Researcher: The target is flavin-dependent thymidylate synthase from Campylobacterales.

Target sequence: MEVICKHYTPLDIASQAIRTCWQSFEYSDDGGCKDKELIHRVGNIFRHSSTLEHLYYNFEIKGLSRGALQELSRHRIASLSVKSSRYTLRELKEVESFLPLNETNLERAKEFLVFVDNEKVNAMSVLALENLRILLSEHNIKNDLAKYAMPESYKTHLAYSINARSLQNFLTLRSSNKALKEMQDLAKALFDALPGEHQYLFEDCLKH

Starting binder: SEEEETNRRIKELIDKLVEQAANHEDPGKKPSFQGMLIGFMTKLLKALKNPEKLKEILEKYERYYDEVANS

Computed backbone of the complex, before any changes:
């Protein structure tokens, strides 16, 4: 799985807004910060700024399974642009058979499929890939019909756009040991792809 | 009181972060005082009514500040 942060909102505007508000607080006649007033004023600064909702990240995700993509699509406060299976399936028309299921052909199949920690499941996925290859290359079945034979493990490629608040929620939920393993890997990969100066916004989201 | 001391330390850390964030050019992919300021303020907002969590967040970001300031 590859994740690249293609574009992100620079922190400078948000940081400058915070600094300006804080400096205005320091120059007021109320200039002193006592007890509960300090915390309430910090809260006011942030509530009016909507800082997290204005920070956006545009990721490119390669090698996420169709099954994991289904899980990802449940996070509705994000935008997905998935490369169409009509174009993806063209790659199978010119490849050799994946049979017999030997070490060489299983390794070739990893270009197209996400493998899991179970050899029987992986073998069945490769057989499904071979049947799909036969439909496309030998029977010339239209991609719109052949896609119904795609295994859940087939790799996808997408653009994923999400704001910082939604990304915090995603990382917190999907980095848990209760989430699908591939989704835990995606959460880690998204975090690792972030600009280093943004990491303090998300560091606590991965601690379970 | 312990609450008053915690609030004093919070103000002191924000003052330091504001000063450093204004005086440093962002390094791009490395941790920065700008990101640390935003992160700290955001976490404070979520913990406004929980004194134990406020103290935990404060201690964590005081360590982060020292690590970045000494590197």

Modeller: All structures and outcomes here are computed predictions rather than measurements.

Researcher: In the first round, might the binder's I10T variant be expected to bind more poorly than the starting design?

Modeller: No, it should bind better, and the edit is kept. Binder Ile10 rests against target Leu38, whereas the smaller, more polar threonine only grazes target Ile39. Elsewhere, binder Lys43 trades a hydrogen bond to the target's Tyr200 backbone for a salt bridge with its Asp204. These shifts don't clearly explain the gain.

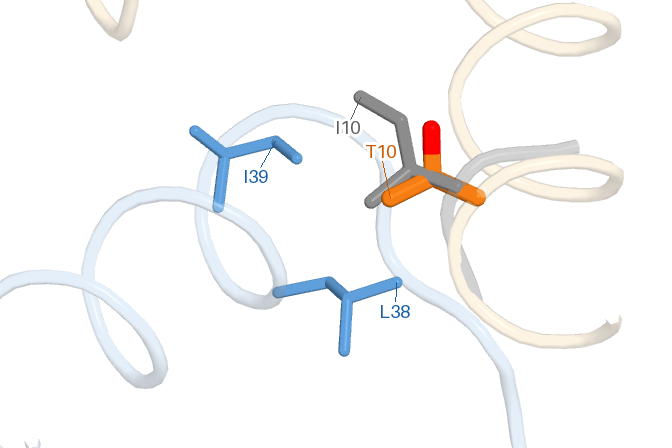
I10T beside target Leu38 and Ile39, with the old side chain gray, the new one orange and target residues blue. These views use one predicted model apiece and draw its polar contacts as dashes; the description keeps to bonds found in a majority of the models.

Researcher: Should M41D with L54V be avoided?

Modeller: Yes, predicted binding drops sharply against the best design so far, so both are discarded. Binder Met41 sits against target Ile18, Val42 and Phe46, while binder Leu54 just brushes target Ile39. The variant cannot be placed reliably on the target. Burying a charge in that greasy patch is the likely cause, though the two edits aren't separated.

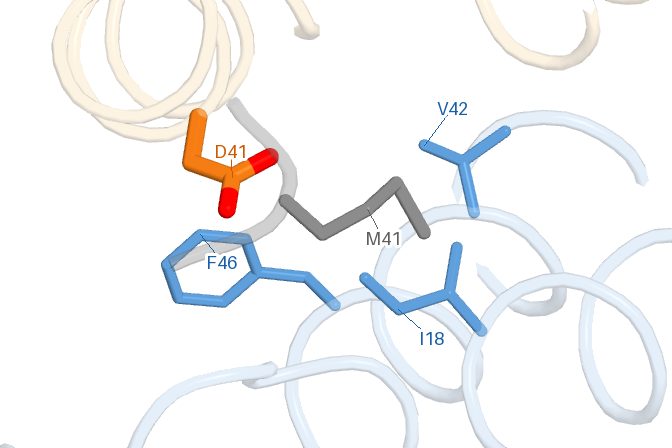
M41D with target Ile18, Val42 and Phe46.

Researcher: Is Q34V likely to harm binding?

Modeller: Yes, it is predicted to be harmful, so glutamine stays. In the binder's second helix, Gln34 touches target Leu11, Asp12 and Ser15 and hydrogen-bonds to that aspartate. Valine keeps only Leu11. It is probably too short and nonpolar for this spot, and new hydrogen bonds elsewhere don't compensate.

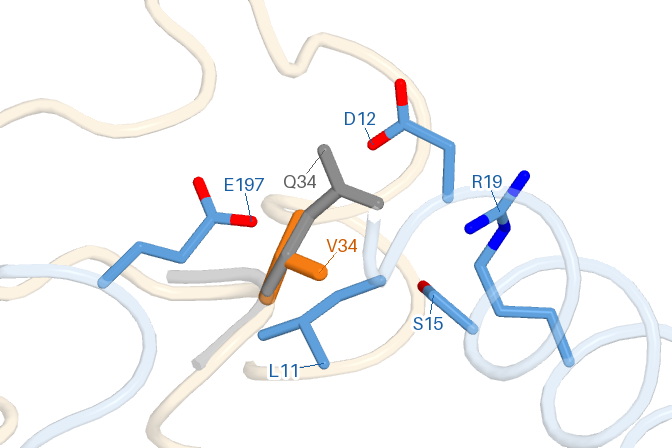
Q34V with target Leu11, Asp12, Ser15, Arg19 and Glu197.

Researcher: Does V18I disrupt association with the target?

Modeller: Yes, modelled association weakens, and valine is retained. Either side chain on the binder's first helix lies against target Arg19 and Trp22, so the contacts don't explain the loss. There may be little room for isoleucine's extra carbon.

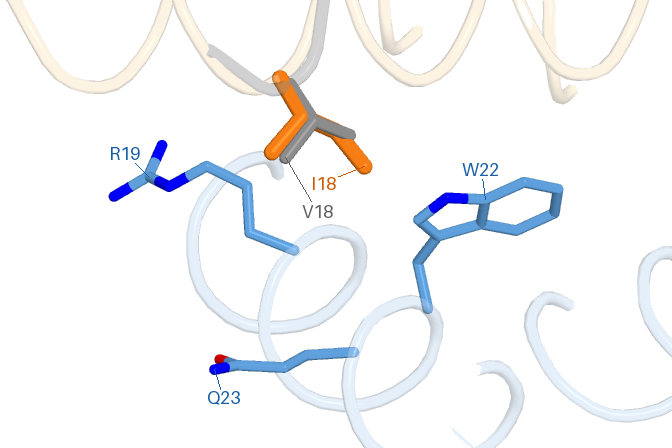
V18I with target Arg19, Trp22 and Gln23.

Researcher: Might a variant with D15T and L54Y bind more poorly?

Modeller: Yes, poorer binding is expected, and neither is kept. Binder Asp15 hydrogen-bonds to target Trp22 but lies near the like-charged target Glu26. Threonine bonds to Glu26 instead. In the binder's third helix, Tyr54 settles against target Ile39, while binder Tyr61 loses hydrogen bonds to target Tyr200 and Glu203. The lost bonds may outweigh the relief from repulsion, but either edit could be responsible.

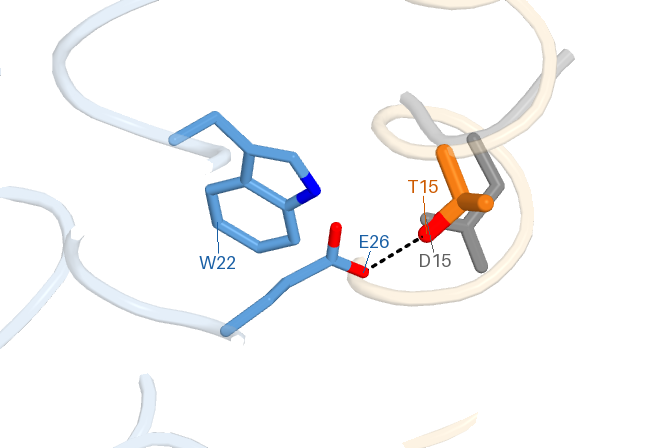
D15T with target Trp22 and Glu26.

Researcher: Should P31R be avoided?

Modeller: No, it greatly boosts predicted binding and joins I10T in the best design so far. Pro31, in the binder's second helix, leans on target Tyr200. Arginine instead lies along target Glu197 and forms a salt bridge with it. Matching that negative charge plausibly drives the gain, although other contacts shift too: binder Lys43 regains its bond to the target's Tyr200 backbone.

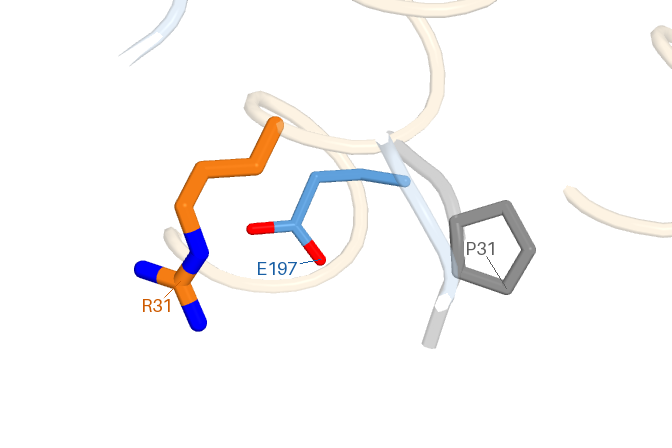
P31R with target Glu197, the old binder overlaid on the new pose.

Researcher: Is S32L likely to be harmful?

Modeller: No, it is predicted to help, and it carries forward. Binder Ser32 hardly reaches target Glu197 and Tyr200, whereas leucine nestles against both. A larger nonpolar side chain probably covers this surface better, since even glutamate offers a short hydrocarbon stem to lean on.

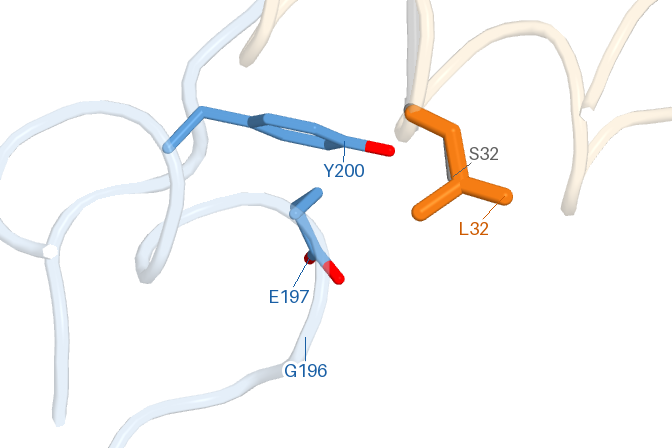
S32L with target Gly196, Glu197 and Tyr200.

Researcher: Does T42S disrupt association?

Modeller: No, computed association is essentially unaffected, so threonine stays. Binder Thr42 touches target Phe46 and Leu52, and serine, a methyl group smaller, keeps only Phe46. The Leu52 contact appears to matter little.

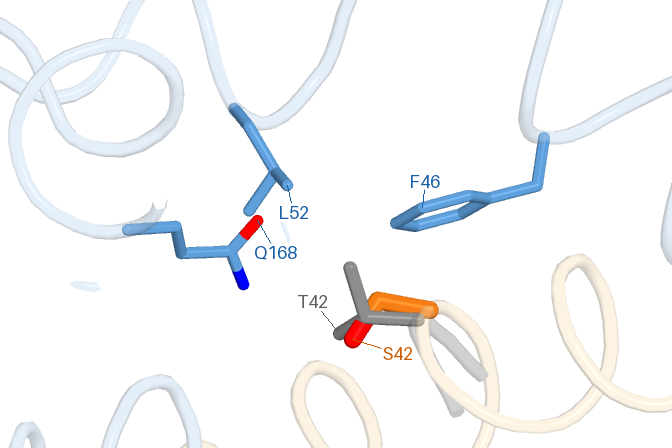
T42S with target Phe46, Leu52 and Gln168.

Researcher: Might the I14W variant bind more poorly?

Modeller: Yes, poorer binding is expected, and the edit is dropped. Ile14, in the binder's first helix, rests on target Trp22. Tryptophan also reaches target Ile18 and Val42, but binder Lys11 loses its contact with Trp22, and binder Leu32 leaves target Tyr200. The bulky ring may gain its contacts by disturbing the surrounding fit.

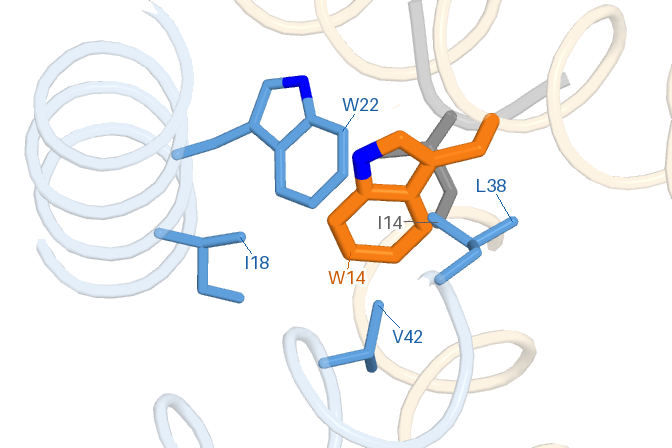
I14W with target Ile18, Trp22, Leu38 and Val42.

Researcher: Should M36V be avoided?

Modeller: Not necessarily; it is predicted to be neutral, though it isn't adopted. Both methionine and valine at binder position 36 meet target Tyr200, suggesting that a shorter nonpolar side chain suffices. Binder Leu32 loses touch with that ring at no evident cost.

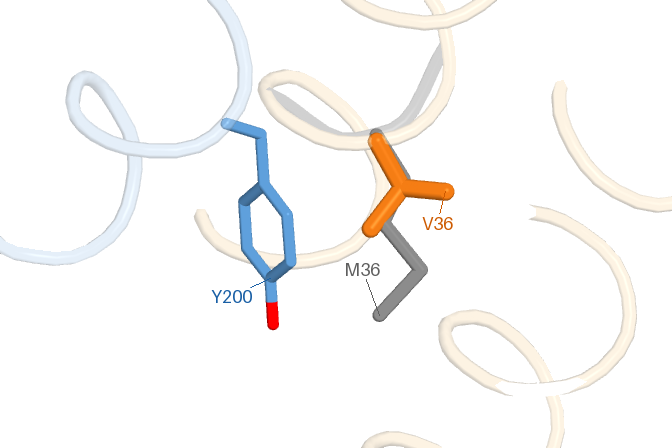
M36V with target Tyr200.

Researcher: Is L32I likely to harm binding?

Modeller: No, the prediction is neutral, and leucine remains. Binder Ile32 keeps the contact with target Tyr200 but gives up target Glu197. Meanwhile, binder Lys60 replaces Lys43 in a salt bridge with target Asp204. Either nonpolar shape seems acceptable here.

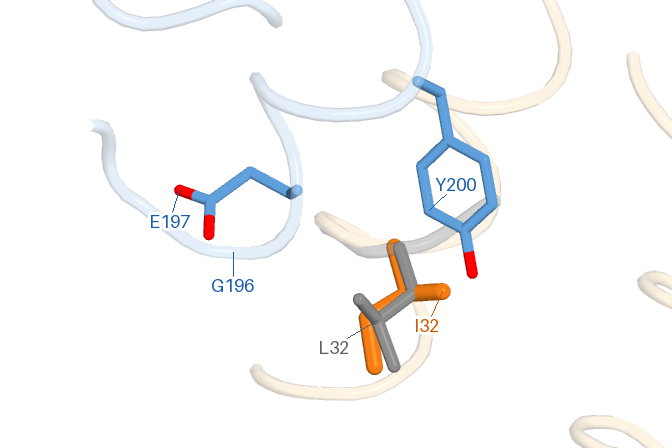
L32I with target Gly196, Glu197 and Tyr200.

Researcher: Does A22S disrupt association?

Modeller: No, modelled association is about the same, so alanine stays. Both small side chains on the binder's first helix sit against target Arg19, and serine's hydroxyl finds no hydrogen bond to the target, which may be why it adds nothing.

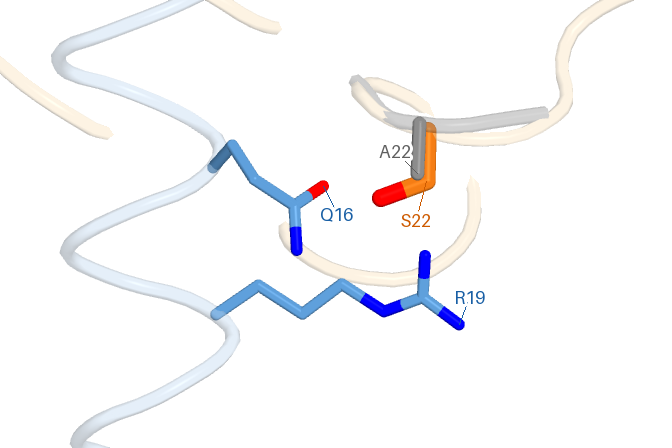
A22S with target Gln16 and Arg19.

Researcher: Might D15M together with L48I give poorer binding?

Modeller: No, binding is expected to be similar, and neither carries forward. Binder Met15 lies against target Trp22, giving up aspartate's hydrogen bond but also its repulsion from target Glu26. In a binder loop, Ile48 keeps leucine's contact with target Ile39 and adds His40. Gains and losses may cancel, but this round can't show either edit's effect alone.

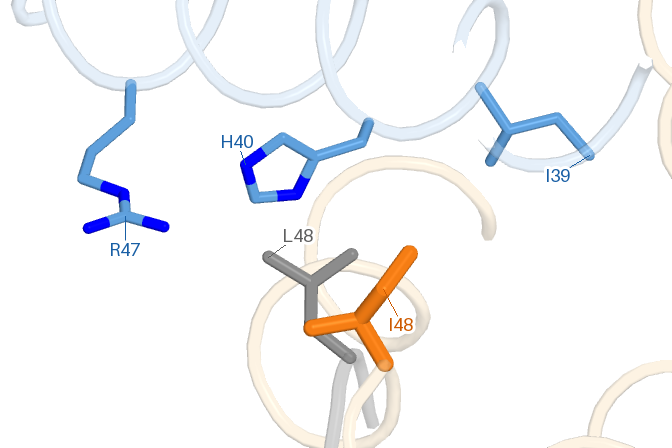
L48I with target Ile39, His40 and Arg47.

Researcher: Should K43R be avoided?

Modeller: Not necessarily; its computed effect is neutral, and lysine is retained. Binder Lys43 bonds to the target's Tyr200 backbone and pairs with its Glu203 and Asp204. Arginine loses the Glu203 salt bridge but adds a hydrogen bond to the target's Leu201 backbone. Either positive side chain seems to suit this acidic stretch.

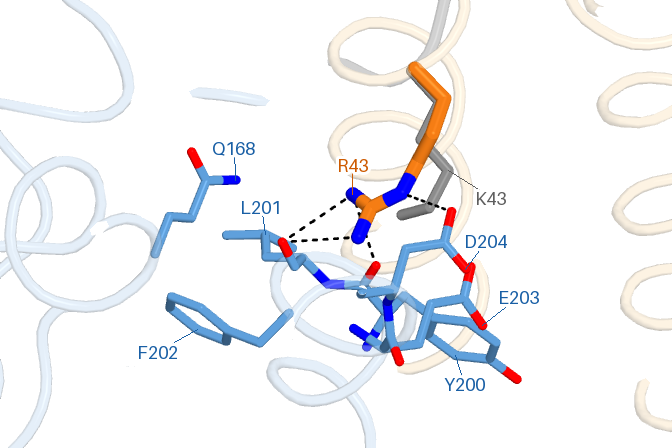
K43R with target Gln168, Tyr200, Leu201, Phe202, Glu203 and Asp204.

Researcher: Is I14E likely to be harmful?

Modeller: Yes, it is predicted to be very harmful and is rejected. Binder position 14 leaves target Trp22 for a salt bridge with target Arg41, and binder Met41 loses target Ile18. The ion pair probably can't repay the lost nonpolar contact and the cost of stripping water from a carboxylate. Together with I14W, this suggests a site suited to a medium-sized hydrophobic residue.

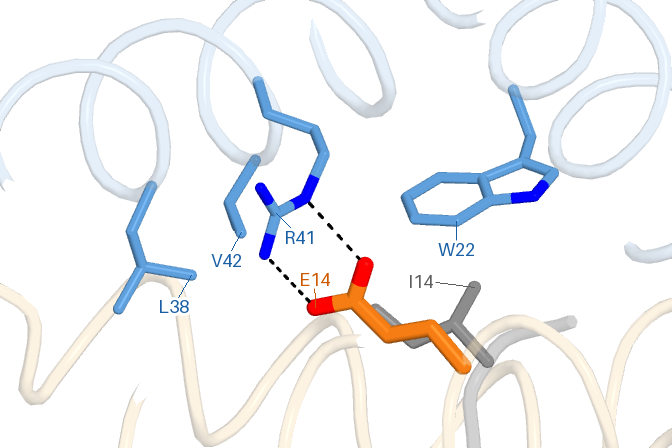
I14E with target Trp22, Leu38, Arg41 and Val42.

Researcher: Does G35E disrupt association?

Modeller: Yes, predicted association is severely disrupted, so glycine stays. Gly35, in the binder's second helix, lightly touches target Leu11, Glu197, Tyr200 and Leu201. Glutamate presses on Leu11 and makes a backbone hydrogen bond to Tyr200, but binder Leu32 and Met36 both lose that tyrosine, and Leu32 also loses Glu197. Glycine probably permits a close approach that added bulk, negative charge or both prevent.

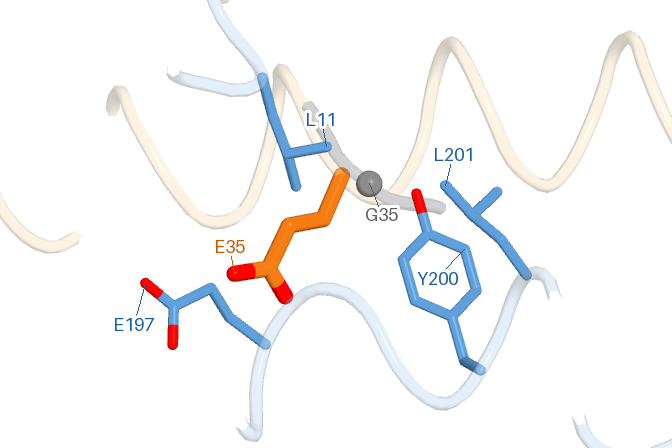
G35E with target Leu11, Glu197, Tyr200 and Leu201.

Researcher: Might a variant with L45S and K49D bind more poorly?

Modeller: No, it is expected to bind better, and both edits are kept. Binder Leu45 touches target Gly43 and Phe46, while serine touches Gly43 and Arg47. In the binder's loop, Lys49 has no consistent partner, and aspartate just skims target His40. A small polar residue and a reversed charge may suit the surroundings of target Arg47, but neither edit can be credited alone.

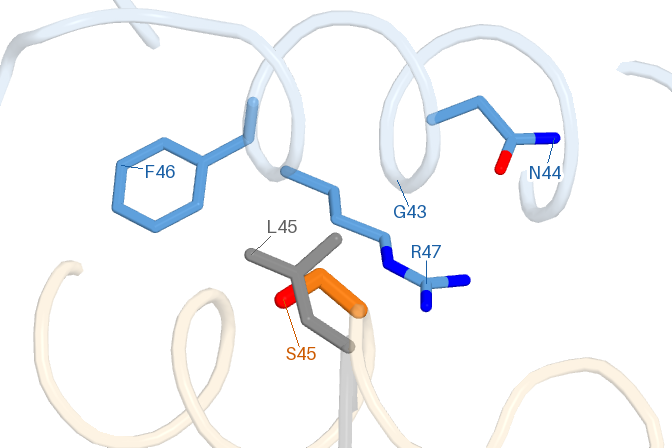
L45S with target Gly43, Asn44, Phe46 and Arg47.

Researcher: Which design comes out best overall?

Modeller: The one carrying I10T, P31R, S32L, L45S and K49D. It is predicted to bind far better than the start, with a confidently modelled interface.

Final binder: SEEEETNRRTKELIDKLVEQAANHEDPGKKRLFQGMLIGFMTKLSKALDNPEKLKEILEKYERYYDEVANS

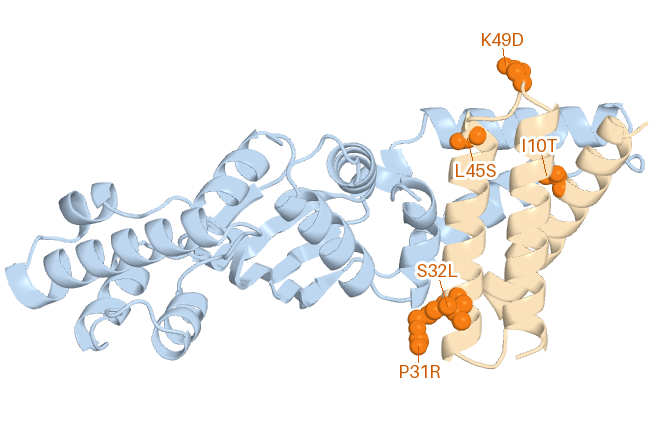
The whole final complex, with the target pale blue, the binder pale orange and side chains that differ from the start as orange spheres.

Researcher: What does this target want from a binder?

Modeller: The predictions favor positive charge facing the target's acidic stretch: binder Arg31 at target Glu197, and lysine or arginine at binder position 43 near target Glu203 and Asp204. Binder Lys60, Tyr61 and Tyr64 also engage that stretch, though no edit tests them. Around target Tyr200, the favored binder residues are leucine or isoleucine at 32, methionine or valine at 36, and glycine at 35.

At target Trp22, they favor moderate nonpolar side chains, namely binder Ile14 and Val18. Binder Met41 covers target Ile18, Val42 and Phe46, and the polar binder Gln34 suits the area around target Asp12. Threonine is favored at binder position 10, as are Ser45 and Asp49 as a pair.

The predictions argue against glutamate at binder positions 14 and 35, probably aspartate at 41, extra bulk at 14 or 18, and valine at 34. A new salt bridge or hydrogen bond is not expected to help when it costs the close nonpolar fit around it.